# Swaps in an antibody Fv against a NifU-like protein

The target, a NifU-like protein from Leuconostoc: MTLHNLDQIYRQAVLDYAQHPHHKAPVTKADSCQIEQYNPTCGDIIRLALTVEHQTIVACHFDGEGCAISTASASIMMDLIIAQSLVTTKEQIKLFSRMVTGDDGDYKMLGDAQMLAGVTQFPARVKCATLPWHALSLLIQQIEEE

The starting Fv, numbered sequentially along each chain: VH: QVQLQESGPGLVKPSETLSLTCTVSGFSLSDNILHWVRQAPGKGLEWLGVIPEKGEPKYNTPFTSRLTISVDTSKNQFSLKLSSVTAADTAVYYCARRYSHYLAHWGQGTLVTVSS VL: EIVLTQSPDFQSVTPKEKVTITCRASQSVLDDPHWYQQKPDQSPKLLIKHTSKLASGIPSRFSGSGSGTDFTLTINSLEAEDAATYYCQQQMDSLTTFGQGTKLEIK

In silico complex, binder last:
């Protein structure tokens, strides 16, 4: 397969995750560590919930109303961050932002989230991909400021 | 309750500027993205343009030289100006609120007739 | 520019029949096509968002399907009130486009 088939792989992966999202479940008042974020560019809303023990994410889930890109991004993000330290997760958030803005670099730390680099082909959709990661950054900040 | 209401003159002379206002309630313009769409009698929907919350307006290609879309958050008003109008610009003009790439809420529309 | 082409342009239909309308995109739009219903002398109304998700208050006889470039709106058991013009719409990039419309009339 050639380089122009990477675009097809990206699009199919996004559809697969959007149709069968991992970690999608209602975020309710029972979730003590939660945040809601709104994407002003596309109008998507995401809610995240984490359970953190000893600086490690031991459980996570999300809900909201969003397009396929934001839903896939949230699902992939949560597959990546479960069972990881907050320190590692903050590094991954920074790397993700660099990747989707088209910066060259080593993104192996992002695992399957590397496939979201395809969003750079659609500049108007980049904020759809970053919405879950921005919400995660703010939620970690909330947790650490206790 | 979300509401959008278009207003403006019903009749505009050829070569003049068509000016429309969309007044909104139930949400803040500073947090929302609005579009202008029109429909000539008996024809389909034609997208005119959008102004994003931040950045410059985006216009449909045929209108880039004649169309100005603006927002005034202090008056809660979303506006359209179309210069050098002809009879081909006769249409019902809608404002619409975008949510997640679809147009969730539409105004009732206002008919503008371009005639001598 | 992404072009949406609907088929058919016009269809004369009988109540209780299953009706299918197609929308073809000139390039992939993921799950973007959204569908609108417009009755005579009314504003368009959101019917289906993101290919297959019903908007609030829309009867379950309406459904949407497809992926990539080929999409379908289905009315399972047509009612007389469904006589209207139907539009697909996308906003994959910064520009929004509509299909040309499909008009359904009751026989």
């Amino acid at each position: 397969m050639t380089l122009h088939n990477l675009d097809q792989i990206y699009r199919q992966a996004v559809l697969d995750y959007a149709q069968h999202p991992h970690h999608k479940a209602p975020v309710t008042k029972a979730d003590s560590c939660q945040i809601e974020q709104y994407n002003p560019t596309c109008g998507d809303i995401i809610r995240l919930a984490l359970t953190v023990e000893h600086q490690t994410i031991v459980a996570c889930h999300f809900d909201g109303e969003g397009c396929a890109i934001s839903t896939a991004s949230a699902s992939i993000m949560m597959d990546l961050i479960i069972a990881q330290s907050l320190v590692t997760t903050k590094e991954q958030i920074k790397l993700f932002s660099r990747m989707v803005t088209g910066d060259d670099g080593d993104y192996k730390m992002l695992g399957d989230a590397q496939m979201l680099a395809g969003v750079t082909q659609f500049p108007a959709r980049v904020k759809c991909a970053t919405l879950p990661w921005h919400a995660l950054s703010l939620l970690i900040q909330q947790i650490e400021e206790e | 309750q979300v509401q959008l209401q278009e207003s403006g003159p019903g009749l505009v002379k050829p070569s003049e500027t068509l000016s429309l206002t969309c007044t909104v309630s139930g949400f803040s313009l500073s947090d929302n993205i609005l579009h202008w769409v029109r429909q000539a009698p008996g024809k389909g929907l034609e997208w005119l343009g959008v102004i994003p919350e931040k950045g410059e307006p985006k216009y449909n290609t045929p209108f880039t030289s004649r169309l100005t879309i603006s927002v005034d958050t202090s008056k809660n008003q979303f506006s359209l100006k179309l210069s050098s109008v002809t009879a081909a610009d006769t249409a019902v003009y809608y404002c619409a609120r975008r949510y997640s790439h679809y147009l969730a809420h539409w105004g009732q529309g206002t008919l503008v007739t371009v005639s001598s | 520019e992404i072009v949406l082409t609907q088929s058919p342009d016009f269809q004369s239909v009988t109540p209780k029949e299953k009706v299918t309308i197609t929308c073809r995109a000139s390039q992939s739009v993921l799950d973007d096509p959204h569908w609108y219903q417009q009755k005579p002398d009314q504003s368009p109304k959101l019917l289906i968002k993101h290919t297959s998700k019903l908007a609030s208050g829309i009867p379950s006889r309406f459904s949407g399907s497809g992926s990539g470039t080929d999409f379908t709106l289905t009315i399972n058991s047509l009612e007389a009130e469904d006589a209207a013009t139907y539009y697909c719409q996308q906003q994959m990039d910064s520009l929004t486009t509509f299909g040309q419309g499909t008009k359904l009339e009751i026989k």

Every structure and outcome described here came from a model's prediction, not from an experiment.

## Step 1: Light-chain M to F at position 92

The predicted affinity conferred by this swap exceeded that of the starting design, the first reference. In CDR-L3, M92 had rested against target F122 and hydrogen-bonded through its backbone to target R125. F92 kept both contacts and also packed against R125, suggesting that a flat ring suited these aromatic and cationic neighbours.

Heavy-chain S100 gained contacts with target E65 and C67, while heavy-chain H101 traded a hydrogen bond to target R125 for a backbone bond with target C42. This variant became the reference.

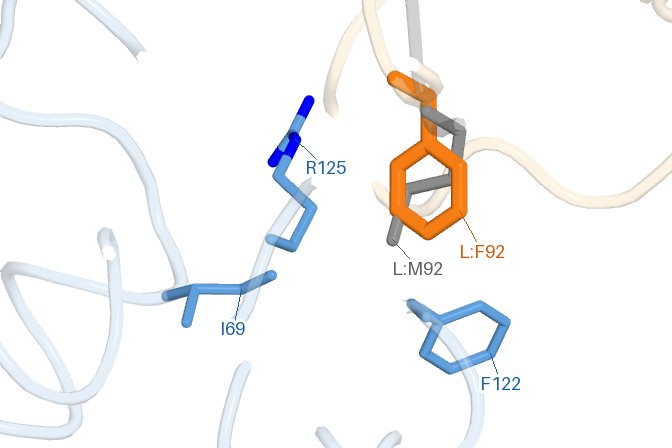
Light-chain M to F at position 92 beside target I69, F122 and R125, with the old side chain gray, the new one orange and target residues blue. The close-ups each come from a single predicted structure, whose polar contacts are dashed; some don't hold up in repeat predictions, and the text doesn't count them.

## Step 2: Heavy-chain E to P at position 53

Versus the reference, this variant was predicted to be an about equally good binder. Both glutamate and proline lay against target P40, so this CDR-H2 contact apparently needed no charge. The reference kept E53.

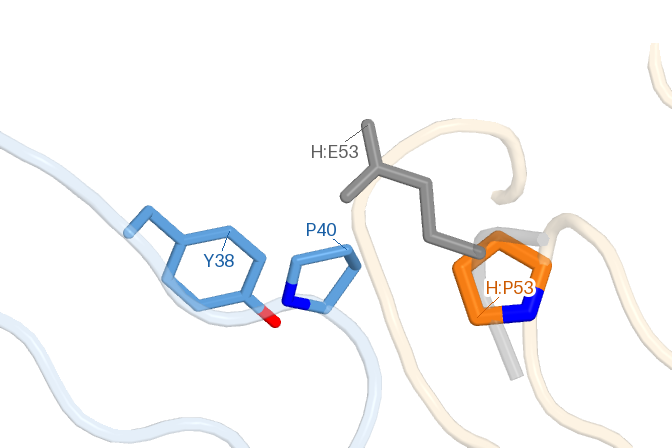
Heavy-chain E to P at position 53, with target Y38 and P40.

## Step 3: Heavy-chain R to Q at position 98

Set against the reference, this variant showed superior computed binding. R98, in CDR-H3, had hydrogen-bonded to the backbone of target T41. Q98 bonded instead to the backbone of target C42 and nestled against that residue. A shorter, neutral amide may have fitted this target loop more comfortably.

Target Y38 also changed partners, losing its hydrogen bond with the backbone of heavy-chain D31 and gaining one with heavy-chain E53. Q98 was carried forward.

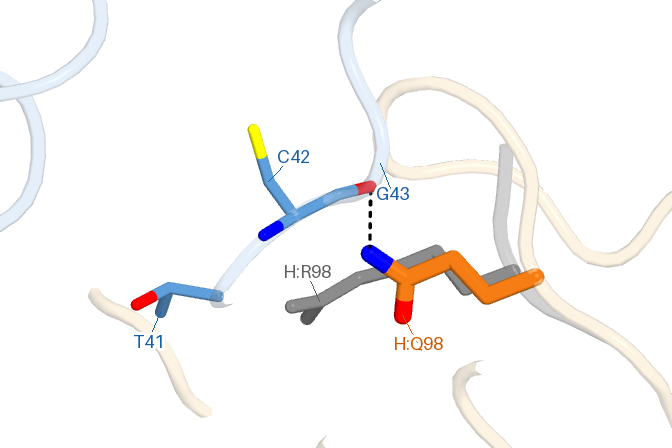
Heavy-chain R to Q at position 98, with target T41, C42 and G43.

## Step 4: Light-chain V to I at position 29

For this swap, the predicted call was no real difference. Neither residue made a lasting target contact from this CDR-L1 position, which probably left the extra carbon little to do. Heavy-chain I33 picked up a contact with target P40, without evident benefit. The reference stood.

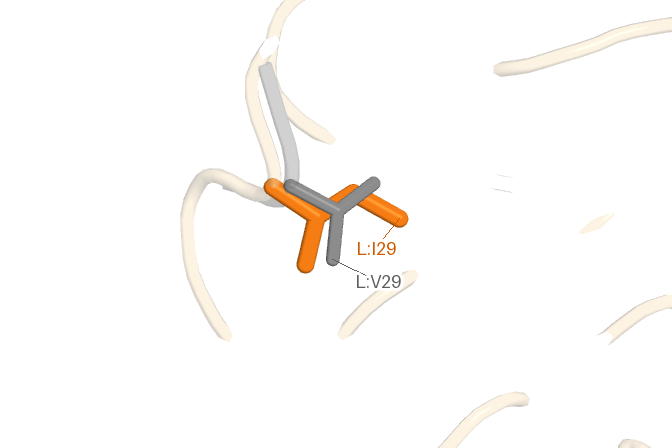
Light-chain V to I at position 29, with no target residue near enough to draw.

## Step 5: Light-chain S to Y at position 94

The modelled affinity with this swap trailed that of the reference by a wide margin. S94, in CDR-L3, had only grazed target A124, and Y94 found no stable partner. Elsewhere, heavy-chain E53 lost its hold on target Y38, and light-chain S28 lost a hydrogen bond to target R11. Losses on both chains suggested that the bulky ring disturbed how the Fv sat. The swap was dropped.

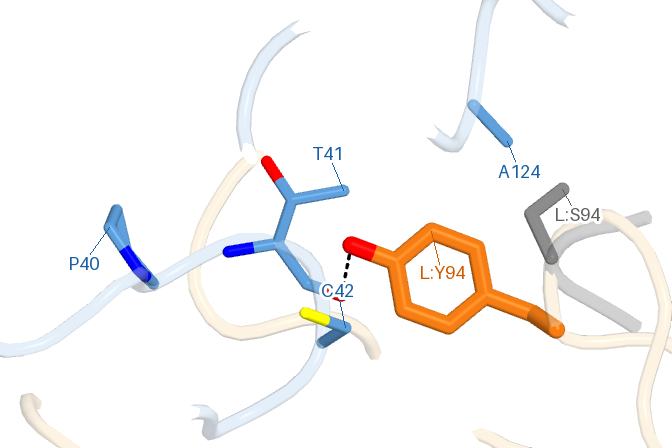
Light-chain S to Y at position 94, with target P40, T41, C42 and A124.

## Step 6: Light-chain D to N at position 31

Compared with the reference, this variant was expected to bind about as well. D31, in CDR-L1, had touched target A68 and hydrogen-bonded to its backbone. N31 lost the bond but contacted both A68 and target L15, perhaps an even trade. D31 stayed.

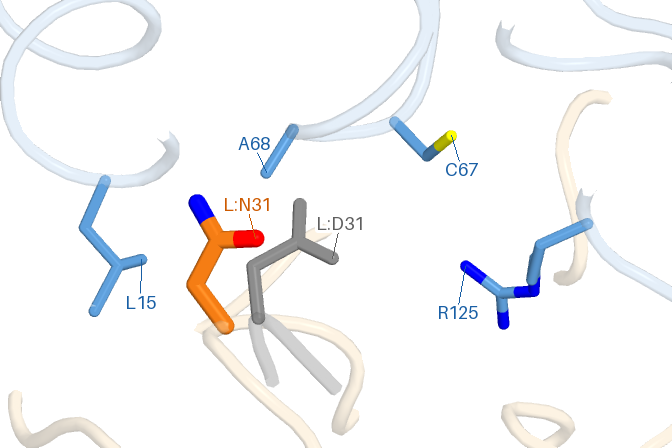
Light-chain D to N at position 31, with target L15, C67, A68 and R125.

## Step 7: Heavy-chain H to Y at position 101

When this variant was set against the reference, its predicted binding was inferior. Y101, in CDR-H3, preserved histidine's backbone bond with target C42 and its packing against target C42, C67 and R125, and also reached target C128. These local contacts did not explain the decline, although heavy-chain E53 lost its hydrogen bond to target Y38. Touching more of the target was no guarantee of improvement, and H101 remained.

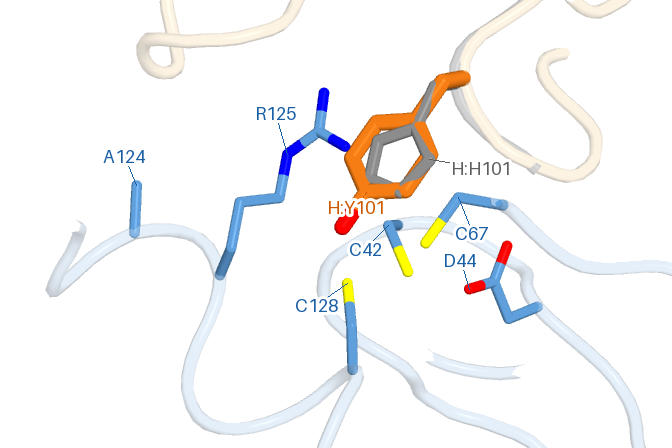
Heavy-chain H to Y at position 101, with target C42, D44, C67, A124, R125 and C128.

## Step 8: Heavy-chain S to V at position 100

The computed call on this swap was far worse. S100, in CDR-H3, had paired backbones with target C42, hydrogen-bonded to target D44 and sat against D44 and target E65. With valine, the Fv could not be placed reliably on the target. Valine's branched side chain lacks a hydroxyl, so it plausibly crowded this acidic site while giving up a hydrogen bond. The swap was discarded.

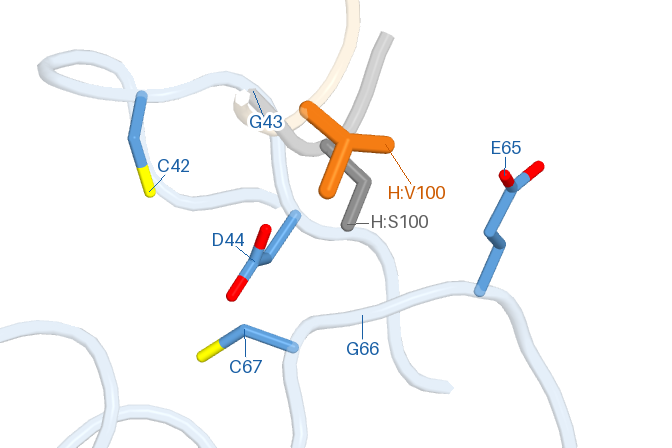
Heavy-chain S to V at position 100, with target C42, G43, D44, E65, G66 and C67.

## Step 9: Light-chain D to N at position 31 and F to L at position 92

The predicted affinity conferred by this pair fell far below that of the reference. N31 only brushed target L15 and A68, and L92 scarcely reached target R125, where phenylalanine had engaged both R125 and target F122. Light-chain S28 lost its bond to target R11, and light-chain L30 lost contact with target L15.

Because N31 alone had been neutral in step 6, losing the ring was the likelier cause, though the swaps could have acted together. Neither was kept.

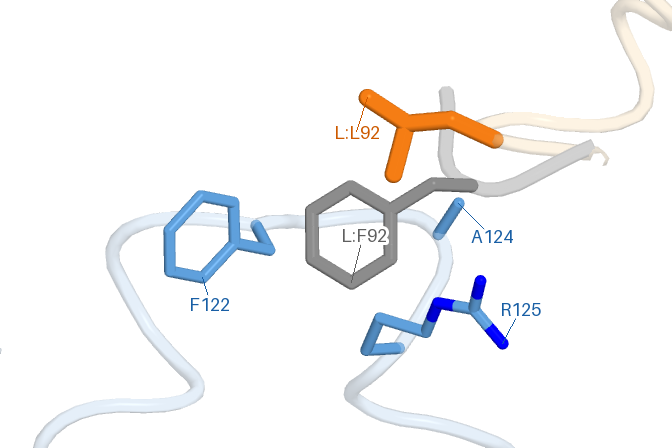
Light-chain F to L at position 92, with target F122, A124 and R125.

## Step 10: Heavy-chain S to R at position 100 and light-chain D to L at position 93

Versus the reference, this variant was predicted to be much the weaker binder. No trustworthy arrangement of the complex emerged. Arginine might seem a natural partner for target D44 and E65, but it was perhaps too long for the space serine had occupied. Light-chain D93, in CDR-L3, had only skimmed target A124, yet its replacement could not be cleared of blame. Both swaps were dropped.

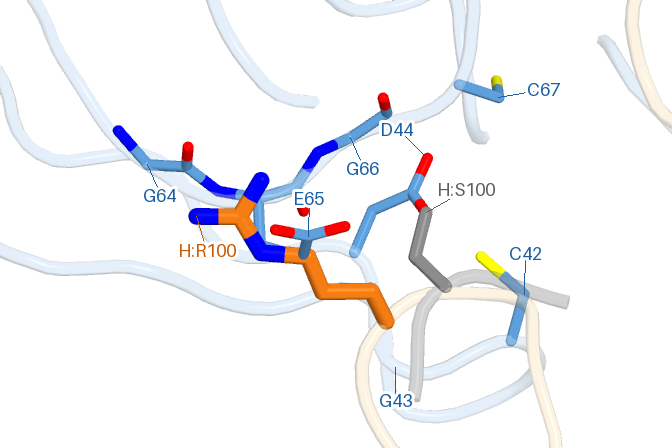
Heavy-chain S to R at position 100, laid onto the earlier design's pose, with target residues including C42, D44, E65 and C67.

## Step 11: Heavy-chain E to A at position 53 and light-chain S to R at position 28

Set beside the reference, this variant was essentially indistinguishable in modelled binding. Heavy-chain A53 gave up target Y38 for packing and a backbone bond with target P40, which heavy-chain I33 now touched too. In CDR-L1, R28 still lay against target R11, but serine's hydrogen bond gave way to two nearby positive charges. Gains and losses may have cancelled. The reference was unchanged.

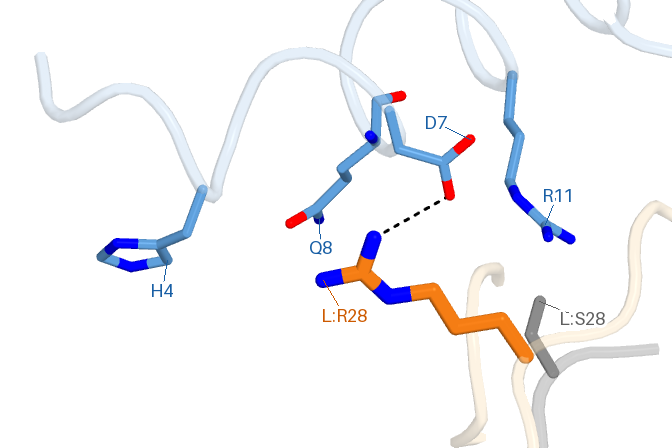
Light-chain S to R at position 28, with target H4, D7, Q8 and R11.

## Step 12: Heavy-chain S to Y at position 100

The predicted verdict on this swap was far worse. Serine's contacts with target C42, D44 and E65 gave way to a complex too uncertain to interpret. Tyrosine also has a hydroxyl, but holds it beyond a large ring, so the site seemed to demand small size as well. S100 was retained.

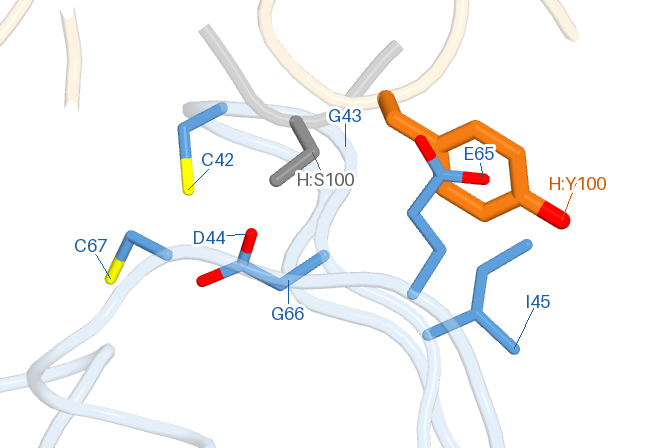
Heavy-chain S to Y at position 100, with target residues including C42, D44, I45, E65 and C67.

## Step 13: Heavy-chain S to D at position 100 and light-chain L to Y at position 30

The computed affinity with these swaps lagged far behind that of the reference, and the Fv had no dependable placement. Aspartate would have brought negative charge beside target D44 and E65. In CDR-L1, tyrosine might have spoiled leucine's fit against target R11, L15 and I69. The two effects could not be separated, and neither swap was kept.

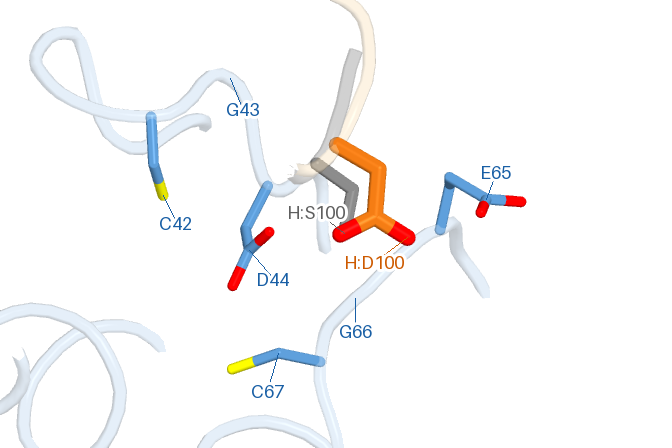
Heavy-chain S to D at position 100, laid onto the earlier design's pose, with target residues including C42, D44, E65 and C67.

## Step 14: Heavy-chain E to P at position 53 and Y to L at position 99

Versus the reference, this variant was predicted to be the stronger binder. P53 left target Y38 and settled against target P40. In CDR-H3, Y99 had lightly touched target C42, and L99 made similarly faint contact with C42 and target G43. Elsewhere, the backbone of heavy-chain D31 regained its bond to Y38, heavy-chain I33 met P40, and heavy-chain S100 added a backbone bond with G43.

The pair may have helped neighbouring residues seat against this target loop. Proline had been neutral in step 2, but on an earlier reference, and leucine was never tried alone, so neither earned sole credit. Both were carried forward.

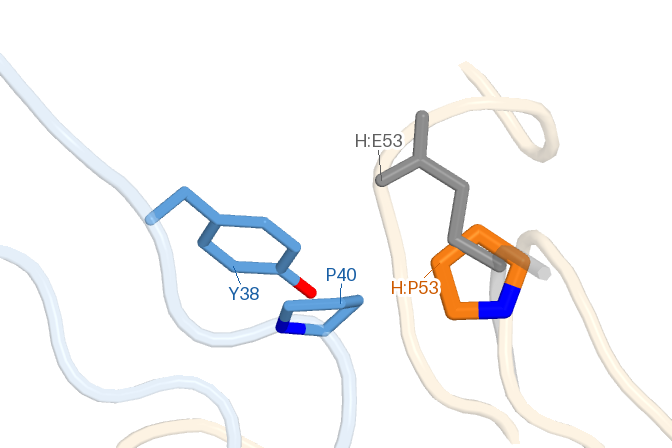
Heavy-chain E to P at position 53, with target Y38 and P40.

## The resulting design

The best design came from step 14 and combined light-chain F92 with heavy-chain P53, Q98 and L99. Its predicted binding was far better than that of the starting Fv, although the interface was modelled with only moderate confidence.

Its sequence: VH: QVQLQESGPGLVKPSETLSLTCTVSGFSLSDNILHWVRQAPGKGLEWLGVIPPKGEPKYNTPFTSRLTISVDTSKNQFSLKLSSVTAADTAVYYCARQLSHYLAHWGQGTLVTVSS VL: EIVLTQSPDFQSVTPKEKVTITCRASQSVLDDPHWYQQKPDQSPKLLIKHTSKLASGIPSRFSGSGSGTDFTLTINSLEAEDAATYYCQQQFDSLTTFGQGTKLEIK

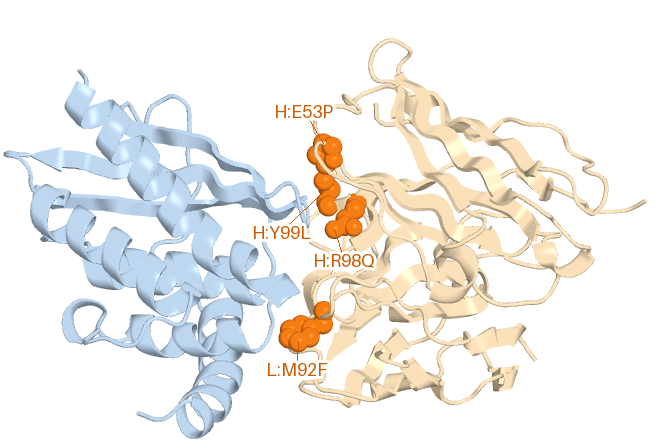
The whole final complex, with the target pale blue, the binder pale orange and side chains that differ from the start as orange spheres.

## What this target wanted from a binder

The predictions favored a CDR-H3 hydrogen-bonded to the backbone of target C42 and G43. On the heavy chain, that meant glutamine over arginine at 98, histidine over tyrosine at 101 and, above all, a small hydroxyl-bearing serine at 100, beside target D44 and E65. Proline at 53 and leucine at 99 were favored as a pair.

On the light chain, the predictions favored an aromatic ring at 92 against target F122 and R125. The best design also retained hydrophobic light-chain L30 against target R11, L15 and I69, and salt bridges from light-chain D32 and K49 to target R125 and E65, respectively, though none of these was tested alone. Conservative single swaps at light-chain 29 and 31 made little difference.

The predictions disfavored tyrosine at light-chain 94 and every variant that placed a branched, bulky or charged residue at heavy-chain 100.